Designing a nanobody against an Archangium SMI1/KNR4 family protein

A helical lysine, with a long side chain and a positive tip, marks this site on an SMI1/KNR4 family protein from Archangium. Tyrosines, small alanines and partly acidic loops surround it. All structures and binding outcomes here come from computation, and none has been measured.

Target: MSVSIEDSYAPLSPRQLEEAESRLAIELPQEYRAFLLAHNGGRPSPDAFQMEGRWEMVDRFLGIHEGEHDNLLDYVKAYAGRLPAELLPIAHDAFGNLICLAVRGPEHGGVYFWDHEWEAGRGEPPGYDNVTCVAESLDAFLASMSALPDEEDVPA

Starting nanobody: EVQLQASGGGLVQAGGSLRLSCAASGSIPDIRYMAWYRQSPGKERELVAKSNGVTSTYADSVKGRFTISNDAAKNTVDLQMNSLKPEDTAVYYCNAELVEISGGSIRFEDVWGQGTQVTVSS

Computed backbone of the complex, before any changes:
């Protein structure tokens, strides 16, 4: 694993994580529990990944804390009814898109990109038309991350 | 600024019906849900029903009698109240929870309409 996480929030104890799981009423995938215990949110470096031949970036992974910024529990509350029920937001980009982790169903543990530009209309159930699988697991997602290619090295 | 405009209250005989209506206006980011609450004298305000336009939640005391209808395109929420009982007598309040997401920060804000009196006589 070559991704470092910078500017994490205060380290979590296992009890704090259990309390958060209780408040969310879910059991988090083991890879994500381990990630949160090692890095309570923060900025990945490198921060880019490819999705369907396009480059995307993670701005921050969400954390469990009492502040307003990049707050996992607040994101779950704000996006309730806007995301498919199987998806948990775990990170965001700079443009309002989400990186999500499947916490229920047959795709449990997979990592998905949720595109806010193609979100279902208000009053409509959320679907998967704006959701793209980007990795089969969190560890696979992190292993896939890299720096953006230099613009001088990219063909025009 | 968001404002909520509620209407439809009044006096009705037990077993009767009323329809409450609430419309949100102004320039707002997002509405997470719209809801109806009620407050009887000497009691705390209680949730009656809420809806985000996809799913609805009801207090146990009103299930099967009240129906919430959320029209997200018009930013309106109605409460159809059937089989009214004297225990439903209360001031009914429209509520919306606003969500503003900016730069990774999320703020939640409750907005309340003026109450409308519903009185159910026996």
């Amino acid at each position: 694993m070559s991704v470092s996480i910078e500017d994490s929030y205060a380290p979590l104890s296992p009890r704090q994580l259990e309390e958060a799981e209780s408040r969310l009423a879910i059991e988090l995938p083991q890879e994500y529990r381990a990630f949160l215990l090692a890095h309570n949110g923060g900025r990945p470096s490198p921060d880019a990944f490819q999705m369907e031949g396009r480059w995307e970036m993670v701005d921050r992974f969400l954390g469990i804390h009492e502040g307003e910024h990049d707050n996992l529990l607040d994101y779950v509350k704000a996006y309730a009814g806007r995301l498919p029920a199987e998806l948990l937001p775990i990170a965001h980009d700079a443009f309002g898109n989400l990186i999500c982790l499947a916490v229920r169903g047959p795709e449990h543990g997979g990592v998905y990109f949720w595109d806010h530009e193609w979100e279902a209309g208000r009053g409509e159930p959320p679907g998967y038309d704006n959701v793209t699988c980007v990795a089969e697991s969190l560890d696979a997602f992190l292993a896939s991350m890299s720096a953006l290619p230099d613009e001088e090295d990219v063909p025009a | 600024e968001v404002q909520l405009q509620a209407s439809g209250g009044g006096l009705v005989q037990a077993g009767g019906s009323l329809r409450l209506s609430c419309a949100a206006s102004g320039s707002i980011p997002d509405i997470r849900y719209m809801a109806w609450y009620r407050q009887s004298p000497g009691k705390e305000r209680e949730l009656v029903a809420k809806s985000n336009g996809v799913t609805s939640t009801y207090a146990d005391s009103v299930k099967g009698r009240f129906t919430i209808s959320n029209d997200a395109a018009k930013n309106t929420v109605d409460l159809q109240m059937n089989s009214l009982k004297p225990e439903d007598t209360a001031v009914y309040y429209c509520n919306a929870e606003l969500v503003e997401i900016s730069g990774g920060s999320i703020r939640f804000e409750d907005v309340w309409g003026q109450g409308t009196q519903v009185t159910v006589s026996s």

Numbering is sequential along each chain and follows no antibody scheme. That lysine is target K77, which forms a salt bridge with nanobody E97. Mutations are always in the nanobody, and each variant is built on and compared with the baseline, the best design so far.

Is R32H/G103P/S105H predicted to be beneficial, detrimental or neutral? In CDR1, R32 hydrogen-bonds to the backbone of target K77, close to its positive charge. In CDR3, G103 has no steady partner and S105 rests against target H69.

Result: Beneficial, and this becomes the baseline. H32 keeps the hydrogen bond and adds target A78, P103 meets target A94 and F95, and H105 hydrogen-bonds to target E68. Less charge repulsion and broader contact could both help.

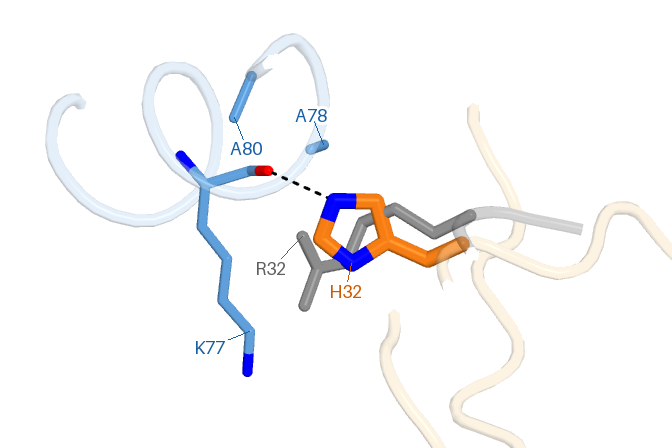
R32H beside target K77, A78 and A80, with the old side chain gray, the new one orange and the target blue. Each close-up shows one of several predicted models, with close polar atoms joined by dashes; the description keeps to bonds found in a majority of the models.

Is modelled binding tighter or looser after N52Q/I101V/I106L? N52 in CDR2 grazes target A80 and G81. In CDR3, I101 leans on target Y79, while I106 covers target D74, Y75 and A78 and makes a backbone hydrogen bond with E68.

Result: Looser, so the baseline stays. Q52 and V101 make only faint contacts, and L106 loses target A78 and E68. A poorer fit to the helix probably outweighs a new salt bridge from nanobody D30 to target R82.

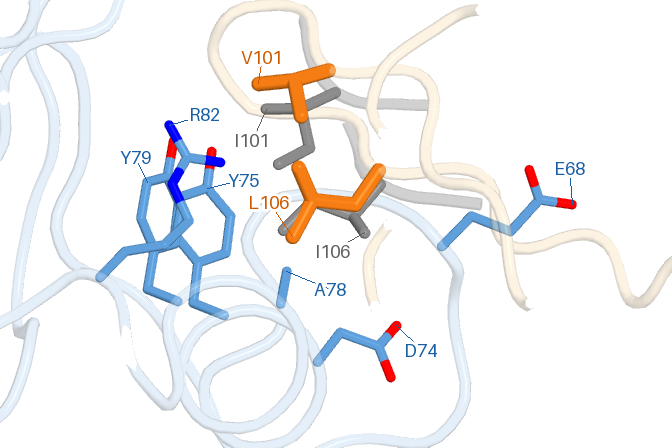
I106L and I101V near target D74, Y75, A78 and Y79.

What prediction would you anticipate for R107K? This CDR3 arginine lies against target E68.

Result: Essentially no change, and R107 stays. The lysine only brushes target E68, and I106 loses its backbone bond there, suggesting that these contacts matter little alone.

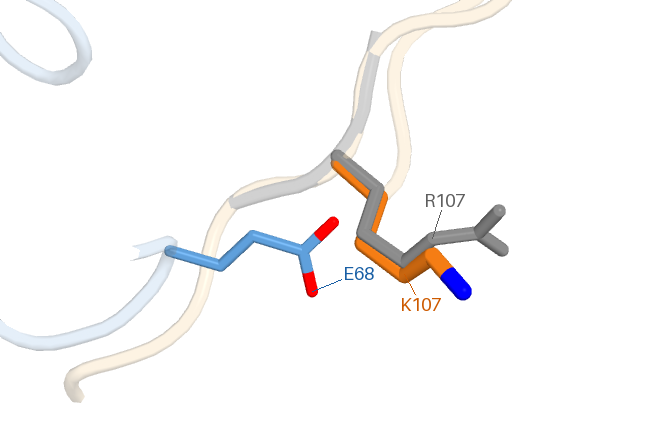
R107K beside target E68.

Is H32R/G104Y/F108S likely to reinforce the interaction? H32 touches target K77 and A78. In CDR3, the G104 backbone hydrogen-bonds to target D70 and Y75, and F108 covers target D74, K77 and A78.

Result: No, it is likely undermined severely, and the baseline stands. No reliable bound structure emerges. Crowding at 104, the lost ring at 108 and renewed repulsion at 32 are all possible causes.

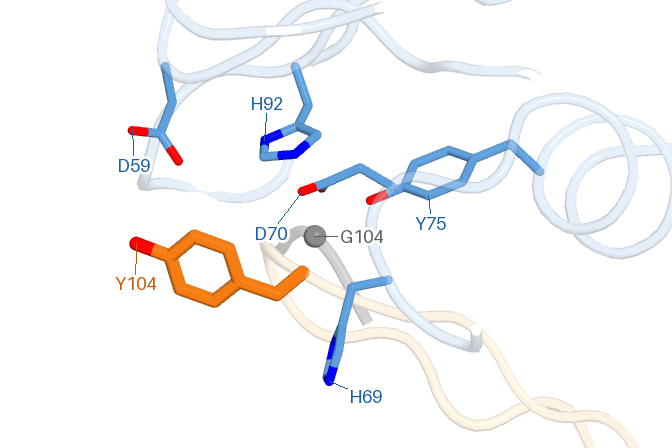
G104Y near target H69, D70, Y75 and H92.

How would predicted binding shift with H32G/I101Q/G104T? H32 bonds to the backbone of target K77, I101 touches target Y79, and G104 bonds to target D70 and Y75.

Result: It would likely weaken sharply, so the baseline holds. The nanobody's placement is uncertain. Glycine may allow a close backbone approach at 104 that both threonine and tyrosine obstruct, though neither is tested alone.

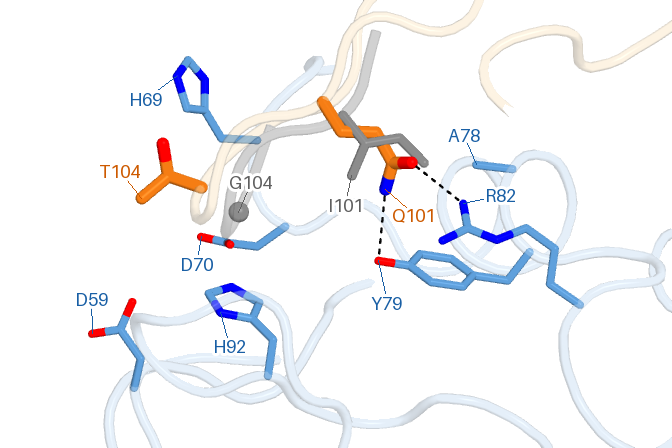
G104T and I101Q near target D70, Y79 and H92.

Does H32Y/S102Y/P103G improve predicted binding over the baseline? H32 contacts target K77 and A78. In CDR3, S102 skims target Y75 and P103 sits against target A94 and F95.

Result: No, it declines steeply, and the variant is dropped. Y32 keeps the bond to target K77, but Y102 finds no steady partner, G103 loses the proline's contacts, and G104 releases target Y75. The loop tip may have lost its fit.

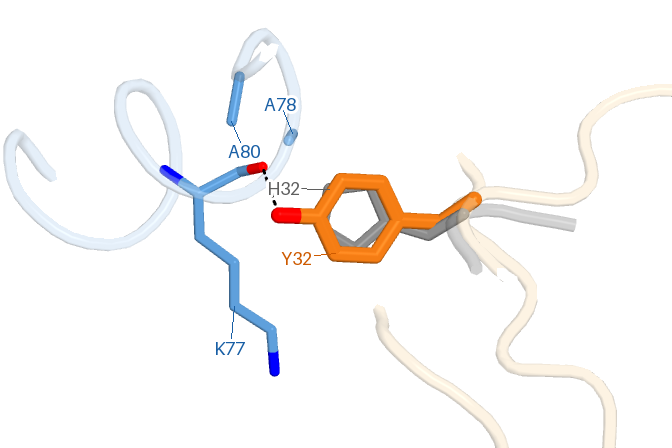
H32Y beside target K77, A78 and A80.

Which label suits the prediction for H32Q/N52Y/F108S: beneficial, detrimental or neutral? H32 and F108 both touch target K77 and A78, while N52 lightly meets target A80 and G81.

Result: Strongly detrimental, leaving the baseline in place. With no dependable complex, contacts cannot explain the outcome. F108S recurs from an earlier poor variant, hinting that the helix needs a large nonpolar cover.

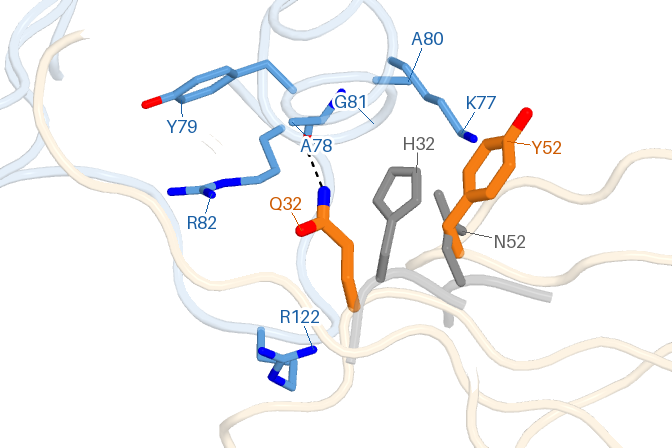
H32Q and N52Y near target K77, A78, A80 and G81.

Should binding be tighter or looser after I101V/S102V/R107Y? These CDR3 residues contact target Y79, Y75 (faintly) and E68, respectively.

Result: Looser in the prediction, so none is kept. Both valines retain their partners, but Y107 has none. I106 loses its bond to target E68, and framework A72 leaves target R122. R107K loses the same bond without penalty, so that alone is an unlikely explanation.

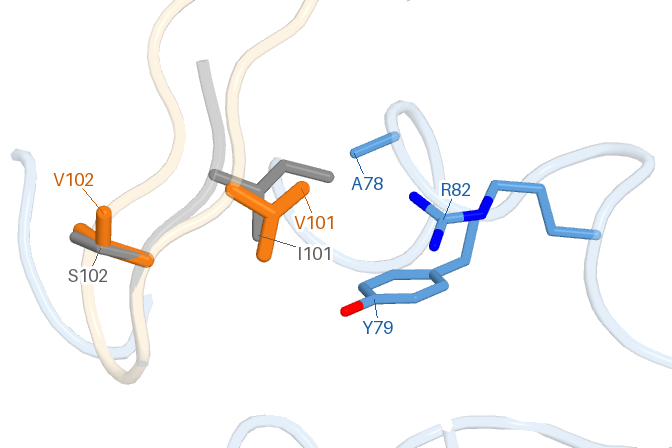
I101V and S102V near target A78, Y79 and R82.

What would you expect the calculation to show for G53L/V54Y/F108D? In this baseline, CDR2 residues G53 and V54 have no steady partners, while F108 spans target D74, K77 and A78.

Result: A large decline, and the baseline remains. L53 reaches target R122 and G123, Y54 spreads over target G81 and G123 through P126, and D108 forms a salt bridge with target K77. These gains apparently cannot offset what is lost, including the ring's cover of the helix and contacts from H32, A72 and I106.

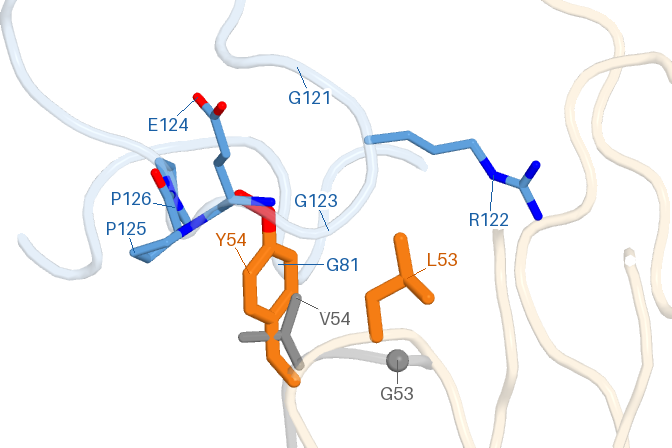
V54Y and G53L near target G81 and R122 through P126.

Is I106V/R107W/F108P likely to reinforce the interaction? I106 and F108 together cover target D74, Y75, K77 and A78, and R107 touches target E68.

Result: No, it is likely undermined heavily, and all three are discarded. The modelled complex is unreliable. Shrinking both helix-facing side chains probably removes buried surface, and proline may distort the loop.

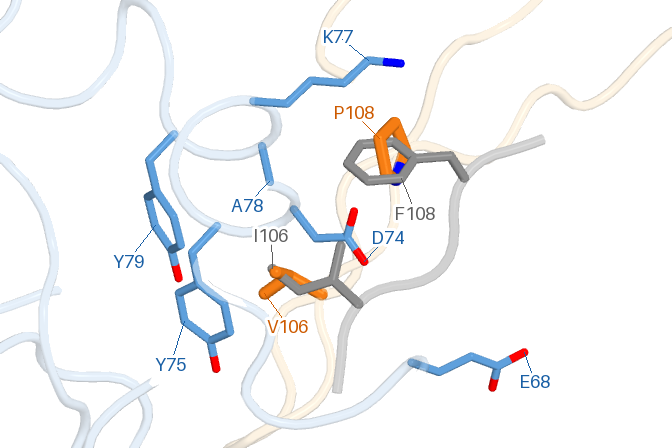
I106V and F108P near target D74, Y75, K77 and A78.

How would modelled binding shift with T55I? This CDR2 threonine has no steady target contact.

Result: It would probably strengthen, and this becomes the baseline. I55 settles against target A80 and G81, whose small size plausibly leaves room for a nonpolar side chain. N52 gains a hydrogen bond to the backbone of target A80, and V54 gains target G81 and P125. H32 and A72 lose some contact with target K77 and R122, respectively.

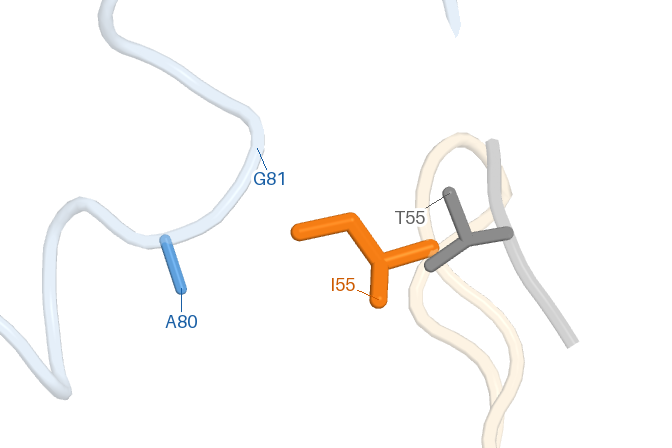
T55I beside target A80 and G81.

Does P29S improve predicted binding over the baseline? The backbone of this CDR1 proline hydrogen-bonds to target R122.

Result: No, the two are on a par, and P29 stays. Serine makes no steady contact, suggesting that the bond is dispensable.

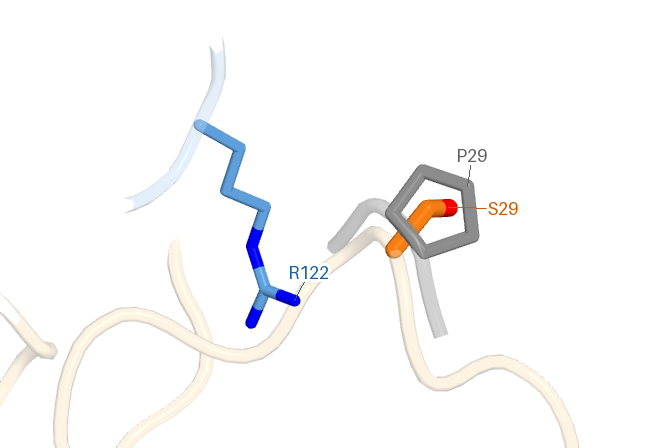
P29S beside target R122.

Is P29L predicted to be beneficial, detrimental or neutral? It replaces the same proline, bonded to target R122, with a larger nonpolar residue.

Result: Neutral, so the baseline is unchanged. Leucine only grazes target R122. The position seems peripheral, tolerating both polar and nonpolar residues.

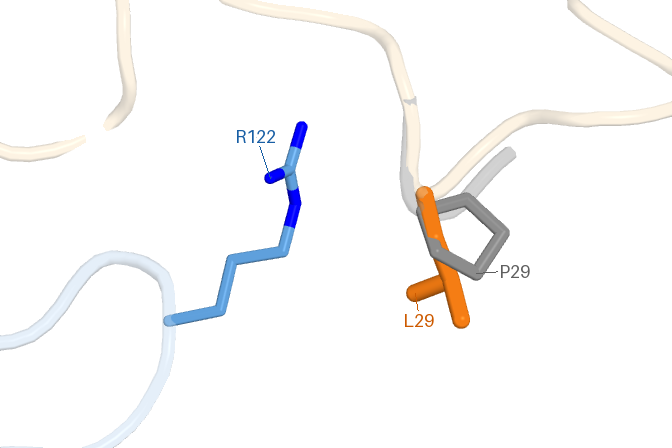
P29L beside target R122.

Is computed binding tighter or looser after I28T/P29S/Y33F? In CDR1, I28 has no steady partner, P29 bonds to target R122, and Y33 skims target A80.

Result: Tighter, and this becomes the baseline. T28 and S29 brush target R122, F33 presses against target A80, and H32 gains a hydrogen bond to the backbone of target A78. Dropping the hydroxyl may help the ring approach the alanine. P29S alone is neutral, but the other two mutations are not separated.

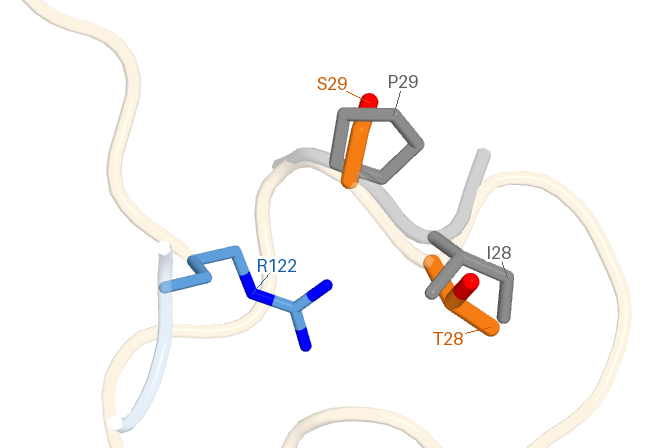
P29S and I28T near target R122.

What prediction would you anticipate for G53T/S102T/F108V? G53 and S102 lightly touch target G123 and Y75, respectively, while F108 covers target D74, K77 and A78.

Result: A decline, so the baseline stays. T53 hydrogen-bonds to the backbone of target G123 and T102 changes little, but V108 has no steady contact. H32 trades its bond to target K77 for A80, and V54 slips off target G123 and E124. Valine is probably too short to replace the ring.

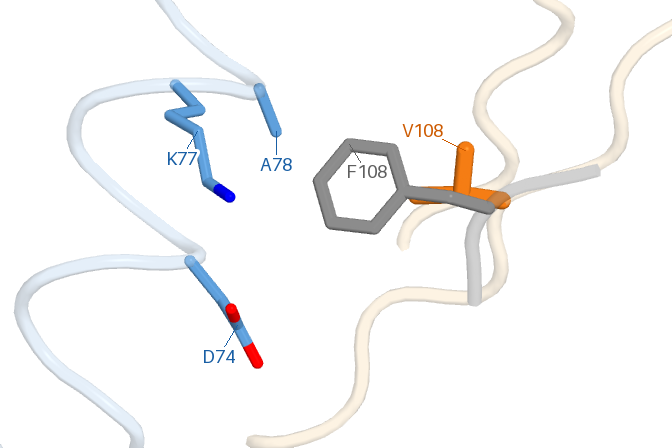
F108V near target D74, K77 and A78.

The best design carries I28T/P29S/R32H/Y33F/T55I/G103P/S105H. It is predicted to bind far better than the start, with a confidently modelled interface.

Final nanobody: EVQLQASGGGLVQAGGSLRLSCAASGSTSDIHFMAWYRQSPGKERELVAKSNGVISTYADSVKGRFTISNDAAKNTVDLQMNSLKPEDTAVYYCNAELVEISPGHIRFEDVWGQGTQVTVSS

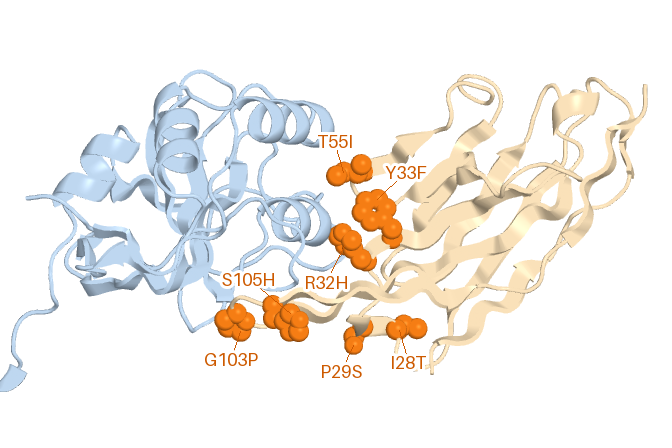
The final complex, with the target pale blue, the nanobody pale orange and side chains that differ from the start as orange spheres.

The predictions favor covering the target helix from D74 to Y79 with large nonpolar side chains: nanobody I101, I106 and F108. Every variant replacing one of these fares worse, though always alongside other mutations. Around target K77, they favor an acidic partner, E97, and a largely uncharged hydrogen-bonding residue, H32.

At the CDR3 tip, they favor P103 against target A94 and F95, glycine at 104 for backbone bonds to target D70 and Y75, and polar H105 beside target E68. Target A80, G81 and the loop around P125 suit nonpolar F33, V54 and I55, with N52 bonding to the backbone. T55I is the one gain isolated to a single mutation.

Position 29 appears tolerant, and 107 accepts lysine. The predictions argue against adding a side chain at 104, shrinking or charging 108, and giving up cover of the helix for extra contacts elsewhere.